An exposed isoleucine, set on a helix beside a glutamate, marks this site on small ribosomal subunit protein bS20 from Synechococcus sp. The binder is a nanobody, numbered sequentially along its chain. All structures and binding effects described here are predicted by computation rather than measured.

Target sequence: MANNKSSKKRVEIGERNRLQNKAYKSALRTLMKRCFTACSAYIEAPGDEAKTTLTTSLNAAFSKIDKAVKRGVMHRNAGAHQKSRLSIAVKRAIEPSVS

Starting nanobody: QVQLQESGGGLVQAGGSLRLSCAASGNISNIYYMGWYRQAPGKEREFVAGITRSGKTHYADSVKGRFTISRDNAKNTVYLQMNSLKPEDTAVYYCAVVKYSKYDDPIFIFYWGQGTQVTVSS

Here is the predicted structure of the unmutated complex.
């Protein structure tokens, strides 16, 4: 009785959430790829413009990871791991001789 | 895992030329990029020139037009032809090799040679 309306609403909410989570993960994958590509570009041609592009793409990916964790699309430990991957790649590109 | 053997450094008068060589050996799969960096006393190590596997080159502004990087993929060797040398080119020159692996952390790994001294006297 009341469960039939509630069950239908839950199915609709569940489907919307699934599609939103898929879009979030796809957008994050794109931002991370952009950041890794910016690392390659900096390694090949170091310079201030390439560094700005790199840091801008890093910040965009970090922001997206933070939002994904806040929304529950991603666990905080997974978010920290992806941030670590990005940070290490960026540091290696900019400061290749850091000991 | 990657060994780098540099050669060709030395003492030269301003306006002179030197040719540096760097041969890579060991686990040379997935070498993405080869290049040269230099470090003068009291300064940070700086990029000089680099070349991709496909042969695309890039140079620091300070050496553009004077230095030429080239690569022999069969020998996994990179060369730096340095012409019109100036006293400010005096530094230890380091060969660098960059490997890419999506499975490693970090994704980009730099390997360095021991360096070769280039001294340009006025």
């Amino acid at each position: 009785m009341a469960n039939n309306k509630s069950s239908k609403k839950r199915v609709e909410i569940g489907e919307r959430n699934r599609l939103q989570n898929k879009a979030y993960k796809s957008a994050l994958r794109t931002l991370m790829k952009r950041c890794f590509t910016a690392c390659s570009a900096y390694i090949e041609a170091p310079g201030d413009e390439a560094k700005t592009t790199l840091t801008t793409s890093l910040n965009a990916a970090f922001s997206k990871i933070d939002k994904a964790v806040k929304r529950g699309v991603m666990h905080r430990n997974a978010g920290a791991h992806q941030k670590s991957r990005l940070s290490i790649a960026v540091k290696r590109a900019i400061e290749p001789s850091v000991s | 895992q990657v060994q780098l053997q540099e050669s060709g450094g030395g003492l030269v008068q301003a306006g002179g030329s030197l040719r540096l060589s760097c041969a890579a050996s060991g686990n040379i799969s997935n070498i993405y990029y080869m290049g040269w960096y230099r470090q003068a006393p009291g300064k940070e190590r700086e990029f000089v020139a680099g070349i991709t596997r496909s042969g695309k080159t890039h140079y620091a502004d300070s050496v553009k037009g004077r230095f030429t990087i080239s690569r022999d993929n069969a020998k996994n060797t990179v060369y730096l032809q340095m012409n019109s040398l100036k006293p400010e080119d005096t530094a230890v020159y380091y060969c660098a090799v960059v490997k890419y692996s999506k499975y490693d952390d970090p994704i980009f790994i730099f390997y360095w040679g021991q360096g070769t001294q280039v001294t340009v006297s006025s």

The isoleucine, target Ile43, initially meets binder Tyr33 from CDR1 and Val98, Phe108 and Phe110 from CDR3. CDR3 also reaches a second target helix at Ile88 and Arg92, while the framework rests on target Pro46 and Pro96. Each design mutates the current lead, initially the starting nanobody, and is compared with it.

## Design 1: P106N

P106N in CDR3 is predicted to be damaging. The proline lies against target Ile88 and Arg92, whereas the asparagine variant cannot be placed reliably. Losing the ring may loosen the loop in this background.

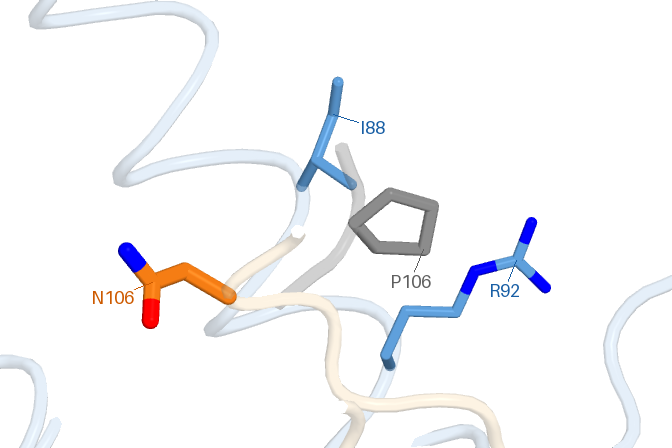
P106N overlaid on the earlier pose near target Ile88 and Arg92, with the old side chain gray, the new one orange and target residues blue. In every panel, a dashed line is a polar contact in that particular model; the text counts only contacts that most of the models share.

## Design 2: H58R and F110I

With H58R and F110I, predicted affinity decreases. In the lead, His58 of CDR2 touches target Ala45, and Phe110 spans target Ile43 and Pro96. The variant's binding mode is uncertain, and either mutation could be responsible.

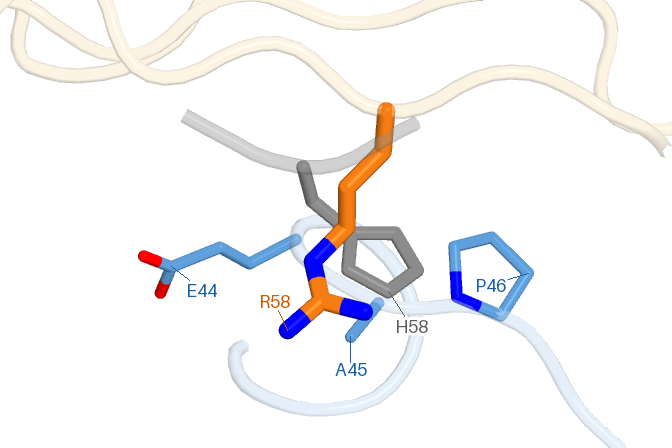
H58R near target Glu44, Ala45 and Pro46.

## Design 3: Y33W and H58D

The Y33W and H58D pair scores below the lead. Binder Tyr33 contacts target Ile43 and Glu44 and hydrogen-bonds to their backbone, but no dependable pose emerges for the variant. A bulkier ring might crowd the helix, or Asp58 might be repelled by target Glu44.

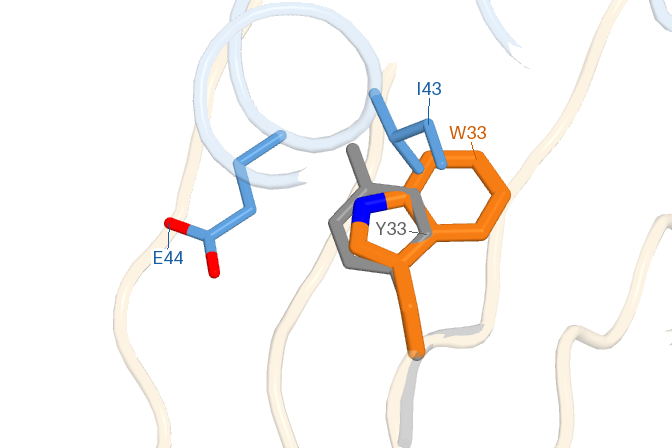
Y33W overlaid on the earlier pose beside target Ile43 and Glu44.

## Design 4: Y33F

Y33F is predicted to be advantageous and becomes the current lead. The ring stays against target Ile43 and Glu44 without the hydrogen bonds, and binder Phe108 gains contact with target Ala89. Nonpolar packing seems to matter more here than a hydroxyl, which is costly to strip of water.

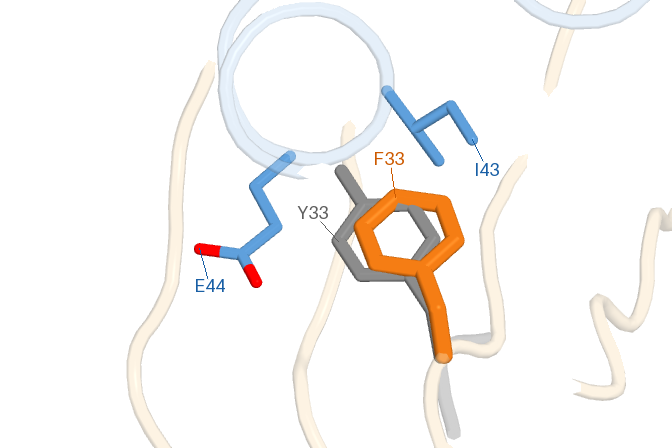
Y33F beside target Ile43 and Glu44.

## Design 5: D104Q and P106W

Combining D104Q and P106W in CDR3 lowers predicted affinity. Asp104 only grazes target Arg85, and glutamine finds no stable partner. Trp106 leaves the proline's site on target Ile88 and Arg92 for target Lys33 and Phe36. Binder Tyr32 gains contacts, but Ile107 loses target Phe36 and Phe108 loses target Ala89, suggesting a displaced loop.

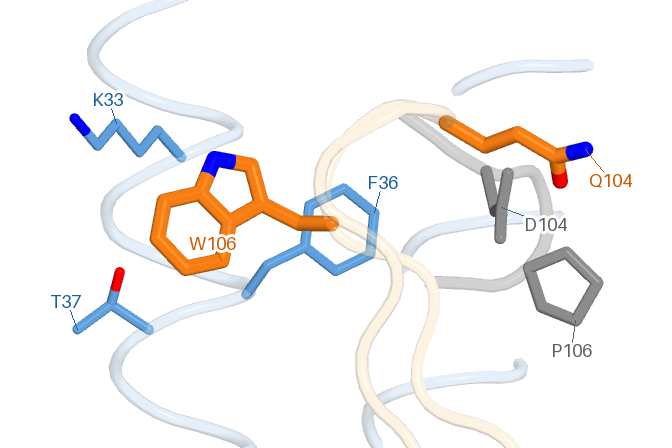
P106W and D104Q with target Lys33, Phe36 and Thr37, the old binder overlaid on the new pose.

## Design 6: F110H

F110H is predicted to be tolerated, without displacing the lead. Histidine covers target Ile43 and Pro96 as phenylalanine does, so a smaller, more polar ring apparently suffices.

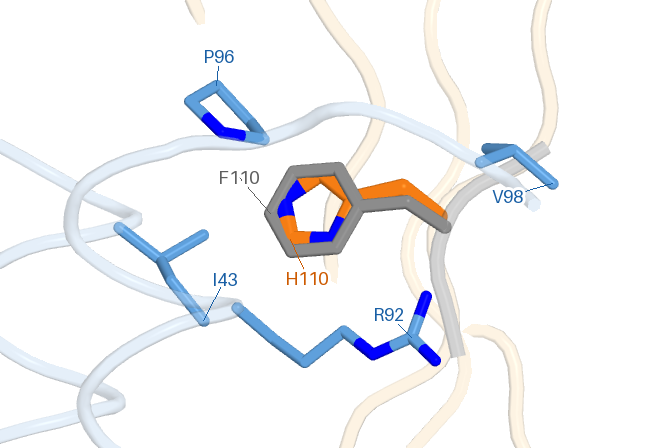
F110H among target Ile43, Arg92, Pro96 and Val98.

## Design 7: F110I

F110I alone scores far below the lead. The ring between target Ile43 and Pro96 is gone, and the complex can no longer be modelled with confidence. Since histidine serves here, a flat side chain probably matters more than hydrophobicity alone.

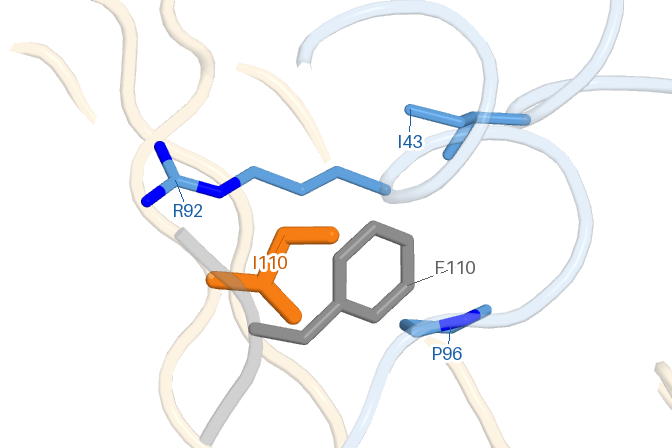
F110I near target Ile43, Arg92 and Pro96.

## Design 8: F110W

Predicted affinity increases with F110W, making this the current lead. Tryptophan retains target Ile43 and Pro96 and adds a hydrogen bond to the backbone of target Arg92, while binder Tyr32 gains one to target Glu44. The indole plausibly helps by combining a broad flat face with an NH donor.

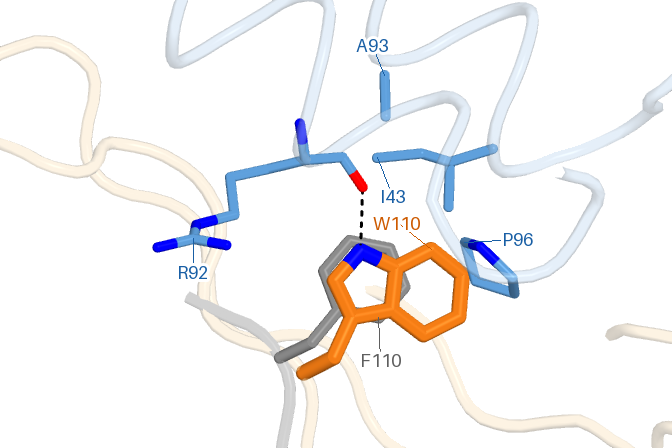
F110W among target Ile43, Arg92, Ala93 and Pro96.

## Design 9: D104N

D104N scores level with the lead and is not kept. The aspartate's faint contact with target Arg85 disappears, and binder Ile107 loses target Ala89. The charge seems to contribute little in this pose.

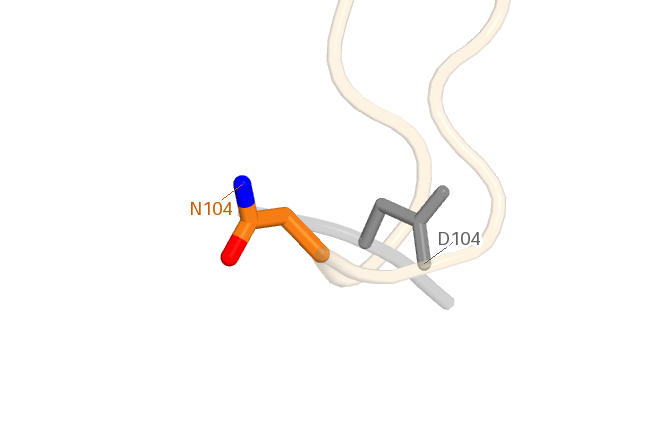
D104N, with no target residue close enough to be drawn.

## Design 10: Y32N and T52M

Together, Y32N and T52M leave predicted affinity about unchanged, and the lead stands. Asparagine gives up the tyrosine's packing and hydrogen bonds at target Ser40 and Glu44. In CDR2, methionine touches target Glu44 as threonine does. A new contact between binder Tyr100 and target Ser40 may offset the loss.

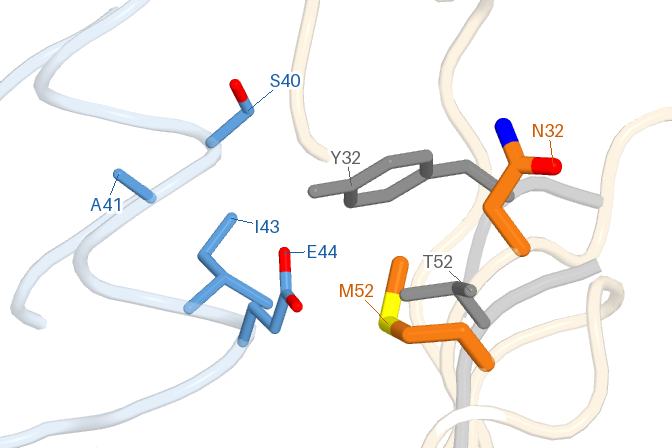
Y32N and T52M near target Ser40, Ile43 and Glu44.

## Design 11: F108W

F108W is predicted to be tolerated but is not adopted. Both rings lie on target Cys39, Ser40, Ile43 and Ala89, so the site appears to have room for either. Other changes may cancel out: binder Asp105 gains a salt bridge to target Arg85, while Ile107 loses target Phe36 and Ala89.

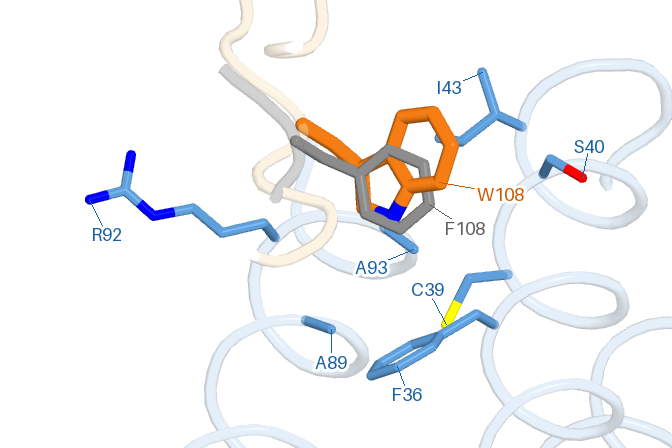
F108W among target Cys39, Ser40, Ile43 and Ala89.

## Design 12: Y32W

The Y32W design scores about the same as the lead, which is retained. Tryptophan forgoes the tyrosine's hydrogen bonds to target Ser40 and Glu44 but extends its packing to target Ile43. The wider surface may compensate for the lost bonds.

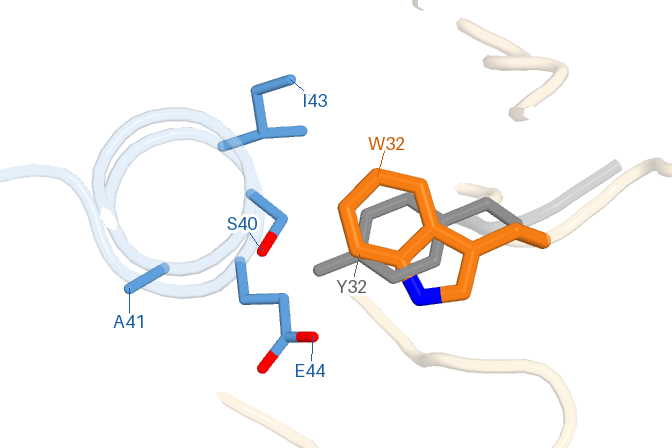
Y32W beside target Ser40, Ile43 and Glu44.

## Design 13: R53D and P106N

R53D with P106N scores above the lead and replaces it. Position 53 in CDR2 has no lasting target contact before or after. Pro106 by now only brushes target Ile88 and Arg92, whereas Asn106 settles against target Phe36. Binder Asp104 forms a salt bridge with target Arg85, and Ile107 moves from target Phe36 to Ile88.

P106N alone is predicted to be damaging in the starting nanobody, so the gain may depend on the intervening mutations or on Asp53, whose charge could suit this basic target. Neither mutation can be credited separately.

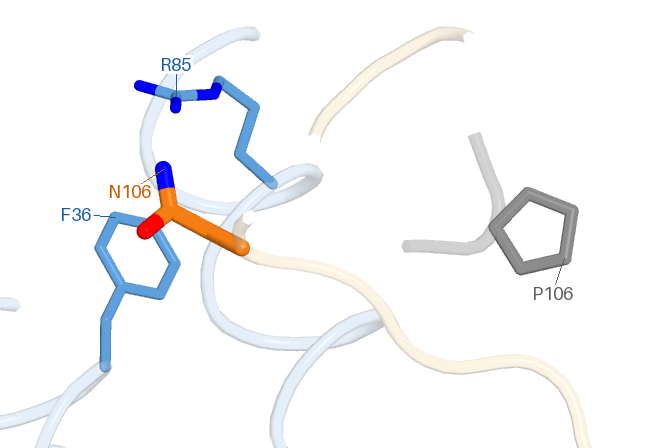
P106N with target Phe36 and Arg85, the old binder overlaid on the new pose.

## Design 14: N106E

Predicted affinity decreases with N106E. Glutamate abandons target Phe36 and scarcely reaches target Ile88, and the salt bridge from binder Asp104 to target Arg85 is lost. A longer, charged side chain may suit the aromatic face poorly and shift the loop.

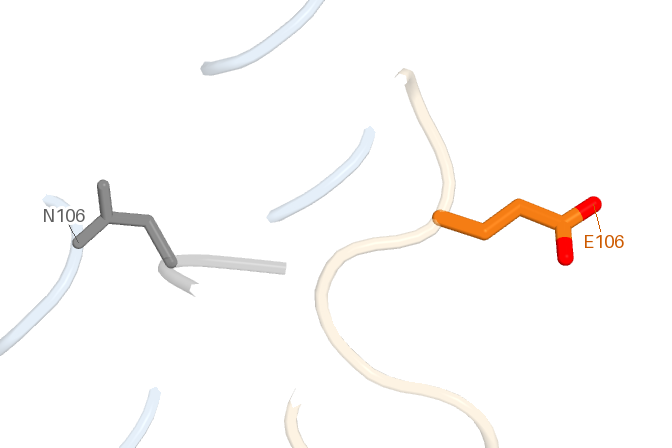
N106E, the old binder overlaid on the new pose, with no target residue close enough to be drawn.

## Design 15: I107T and F108L

I107T with F108L is predicted to be severely damaging. Threonine loses the isoleucine's hold on target Ile88 and Ala89. Leucine keeps target Ser40 but loses target Ile43 and a backbone hydrogen bond to target Arg92. Binder Val98 also leaves target Ile43. Shrinking both side chains probably hollows out the nonpolar core, though their separate shares are unknown.

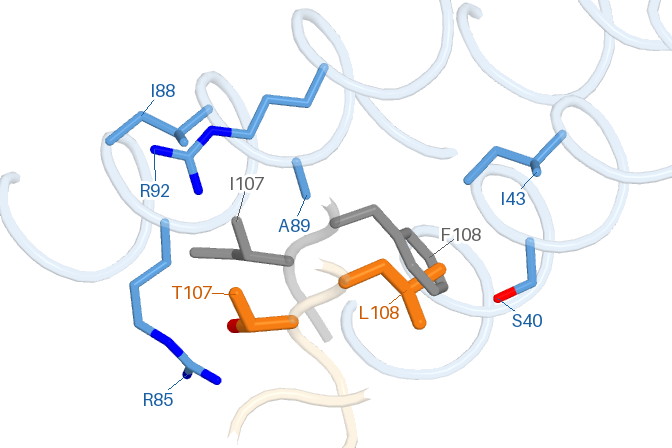
F108L and I107T near target Ser40, Ile43, Ile88, Ala89 and Arg92.

## Design 16: I109P

I109P in CDR3 scores below the lead. Either residue makes only marginal contact with target Arg92, but binder Ile107 loses target Ala89. Proline may constrain the backbone awkwardly between binder Phe108 and Trp110.

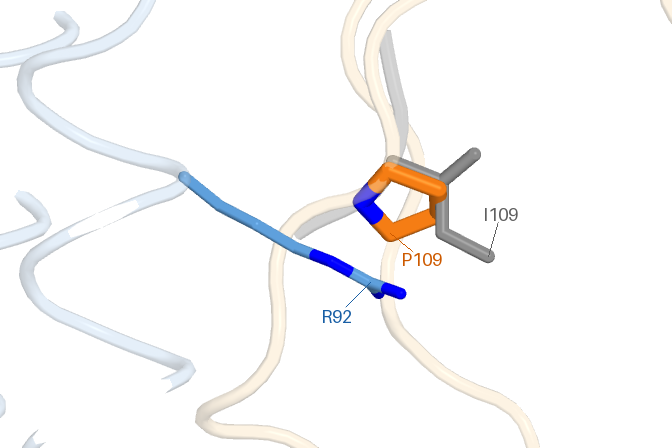
I109P near target Arg92.

## Design 17: Y32Q

Y32Q lowers predicted affinity. Tyrosine covers target Ser40, Ile43 and Glu44 and hydrogen-bonds to the last, whereas glutamine holds none of them steadily. Binder Lys56 also loses its salt bridge to target Glu44. The missing ring is a likely cause, although asparagine is tolerated alongside T52M in an earlier background.

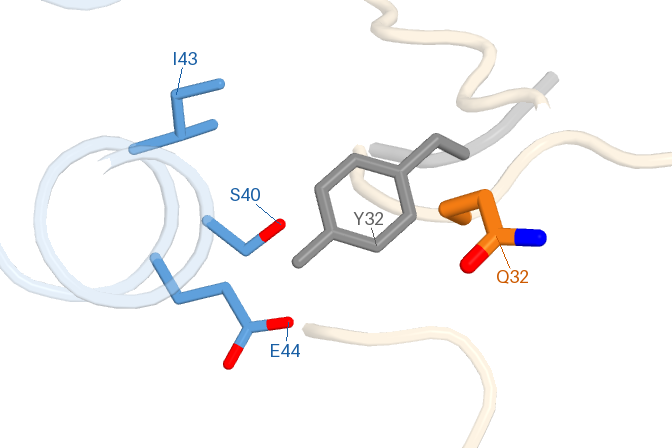
Y32Q near target Ser40, Ile43 and Glu44.

## Design 18: F33M

The F33M mutation is predicted to be neutral and is not carried forward. Methionine preserves the contacts with target Ile43 and Glu44, suggesting that this position needs nonpolar surface but not necessarily a ring.

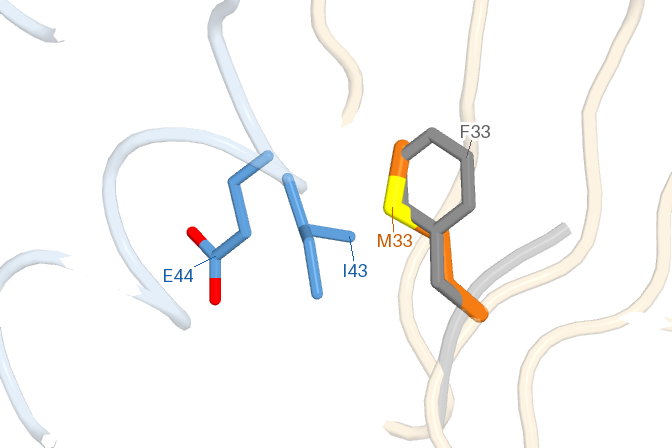
F33M beside target Ile43 and Glu44.

## Design 19: Y32F and T57I

Y32F with T57I is predicted to be advantageous and becomes the current lead. Phenylalanine still covers target Ser40, Ile43 and Glu44, without the hydrogen bond. Neither threonine nor isoleucine at CDR2 position 57 engages the target consistently, and binder Phe33 and Lys56 lose target Glu44. The contacts do not explain the gain, which could come from either mutation.

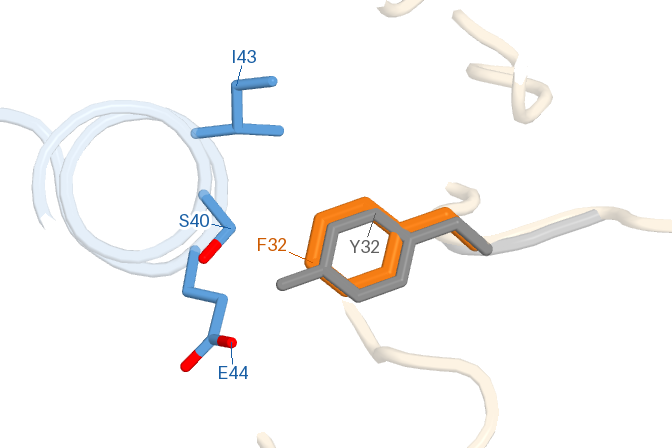
Y32F beside target Ser40, Ile43 and Glu44.

## What the predictions favor

Design 19 is the best overall, carrying Y32F, Y33F, R53D, T57I, P106N and F110W. It scores far above the starting nanobody, with a moderately confident predicted interface.

Final sequence: QVQLQESGGGLVQAGGSLRLSCAASGNISNIFFMGWYRQAPGKEREFVAGITDSGKIHYADSVKGRFTISRDNAKNTVYLQMNSLKPEDTAVYYCAVVKYSKYDDNIFIWYWGQGTQVTVSS

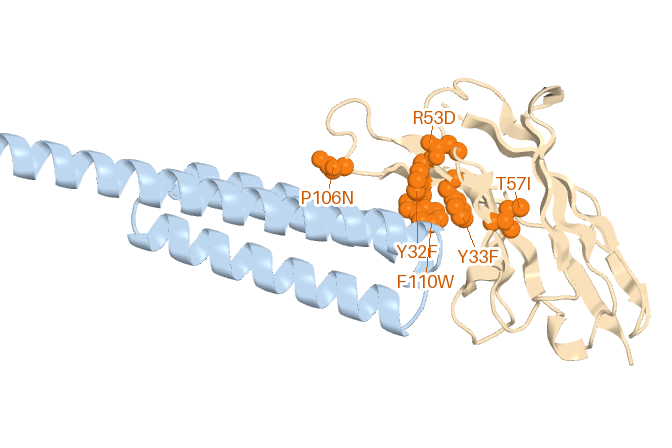
The final complex, with the target pale blue, the binder pale orange and side chains that differ from the start shown as orange spheres.

The predictions favor a largely nonpolar enclosure of target Ile43, built from binder positions 32, 33, 98, 108 and 110. Position 110 prefers a flat ring, best of all tryptophan, which also reaches target Pro96 and the Arg92 backbone. Position 108 accepts phenylalanine or tryptophan, 33 suits phenylalanine or methionine, and 32 generally favors an aromatic. Tyrosine hydroxyls appear dispensable in CDR1.

Around this core, the best model places binder Ile107 on target Ile88 and Ala89, Asn106 on target Phe36 and Asp104 opposite target Arg85, although the value of the last two seems to depend on context. The predictions disfavor isoleucine at 110, glutamine at 32, glutamate at 106, proline at 109, and shrinking 107 and 108 together.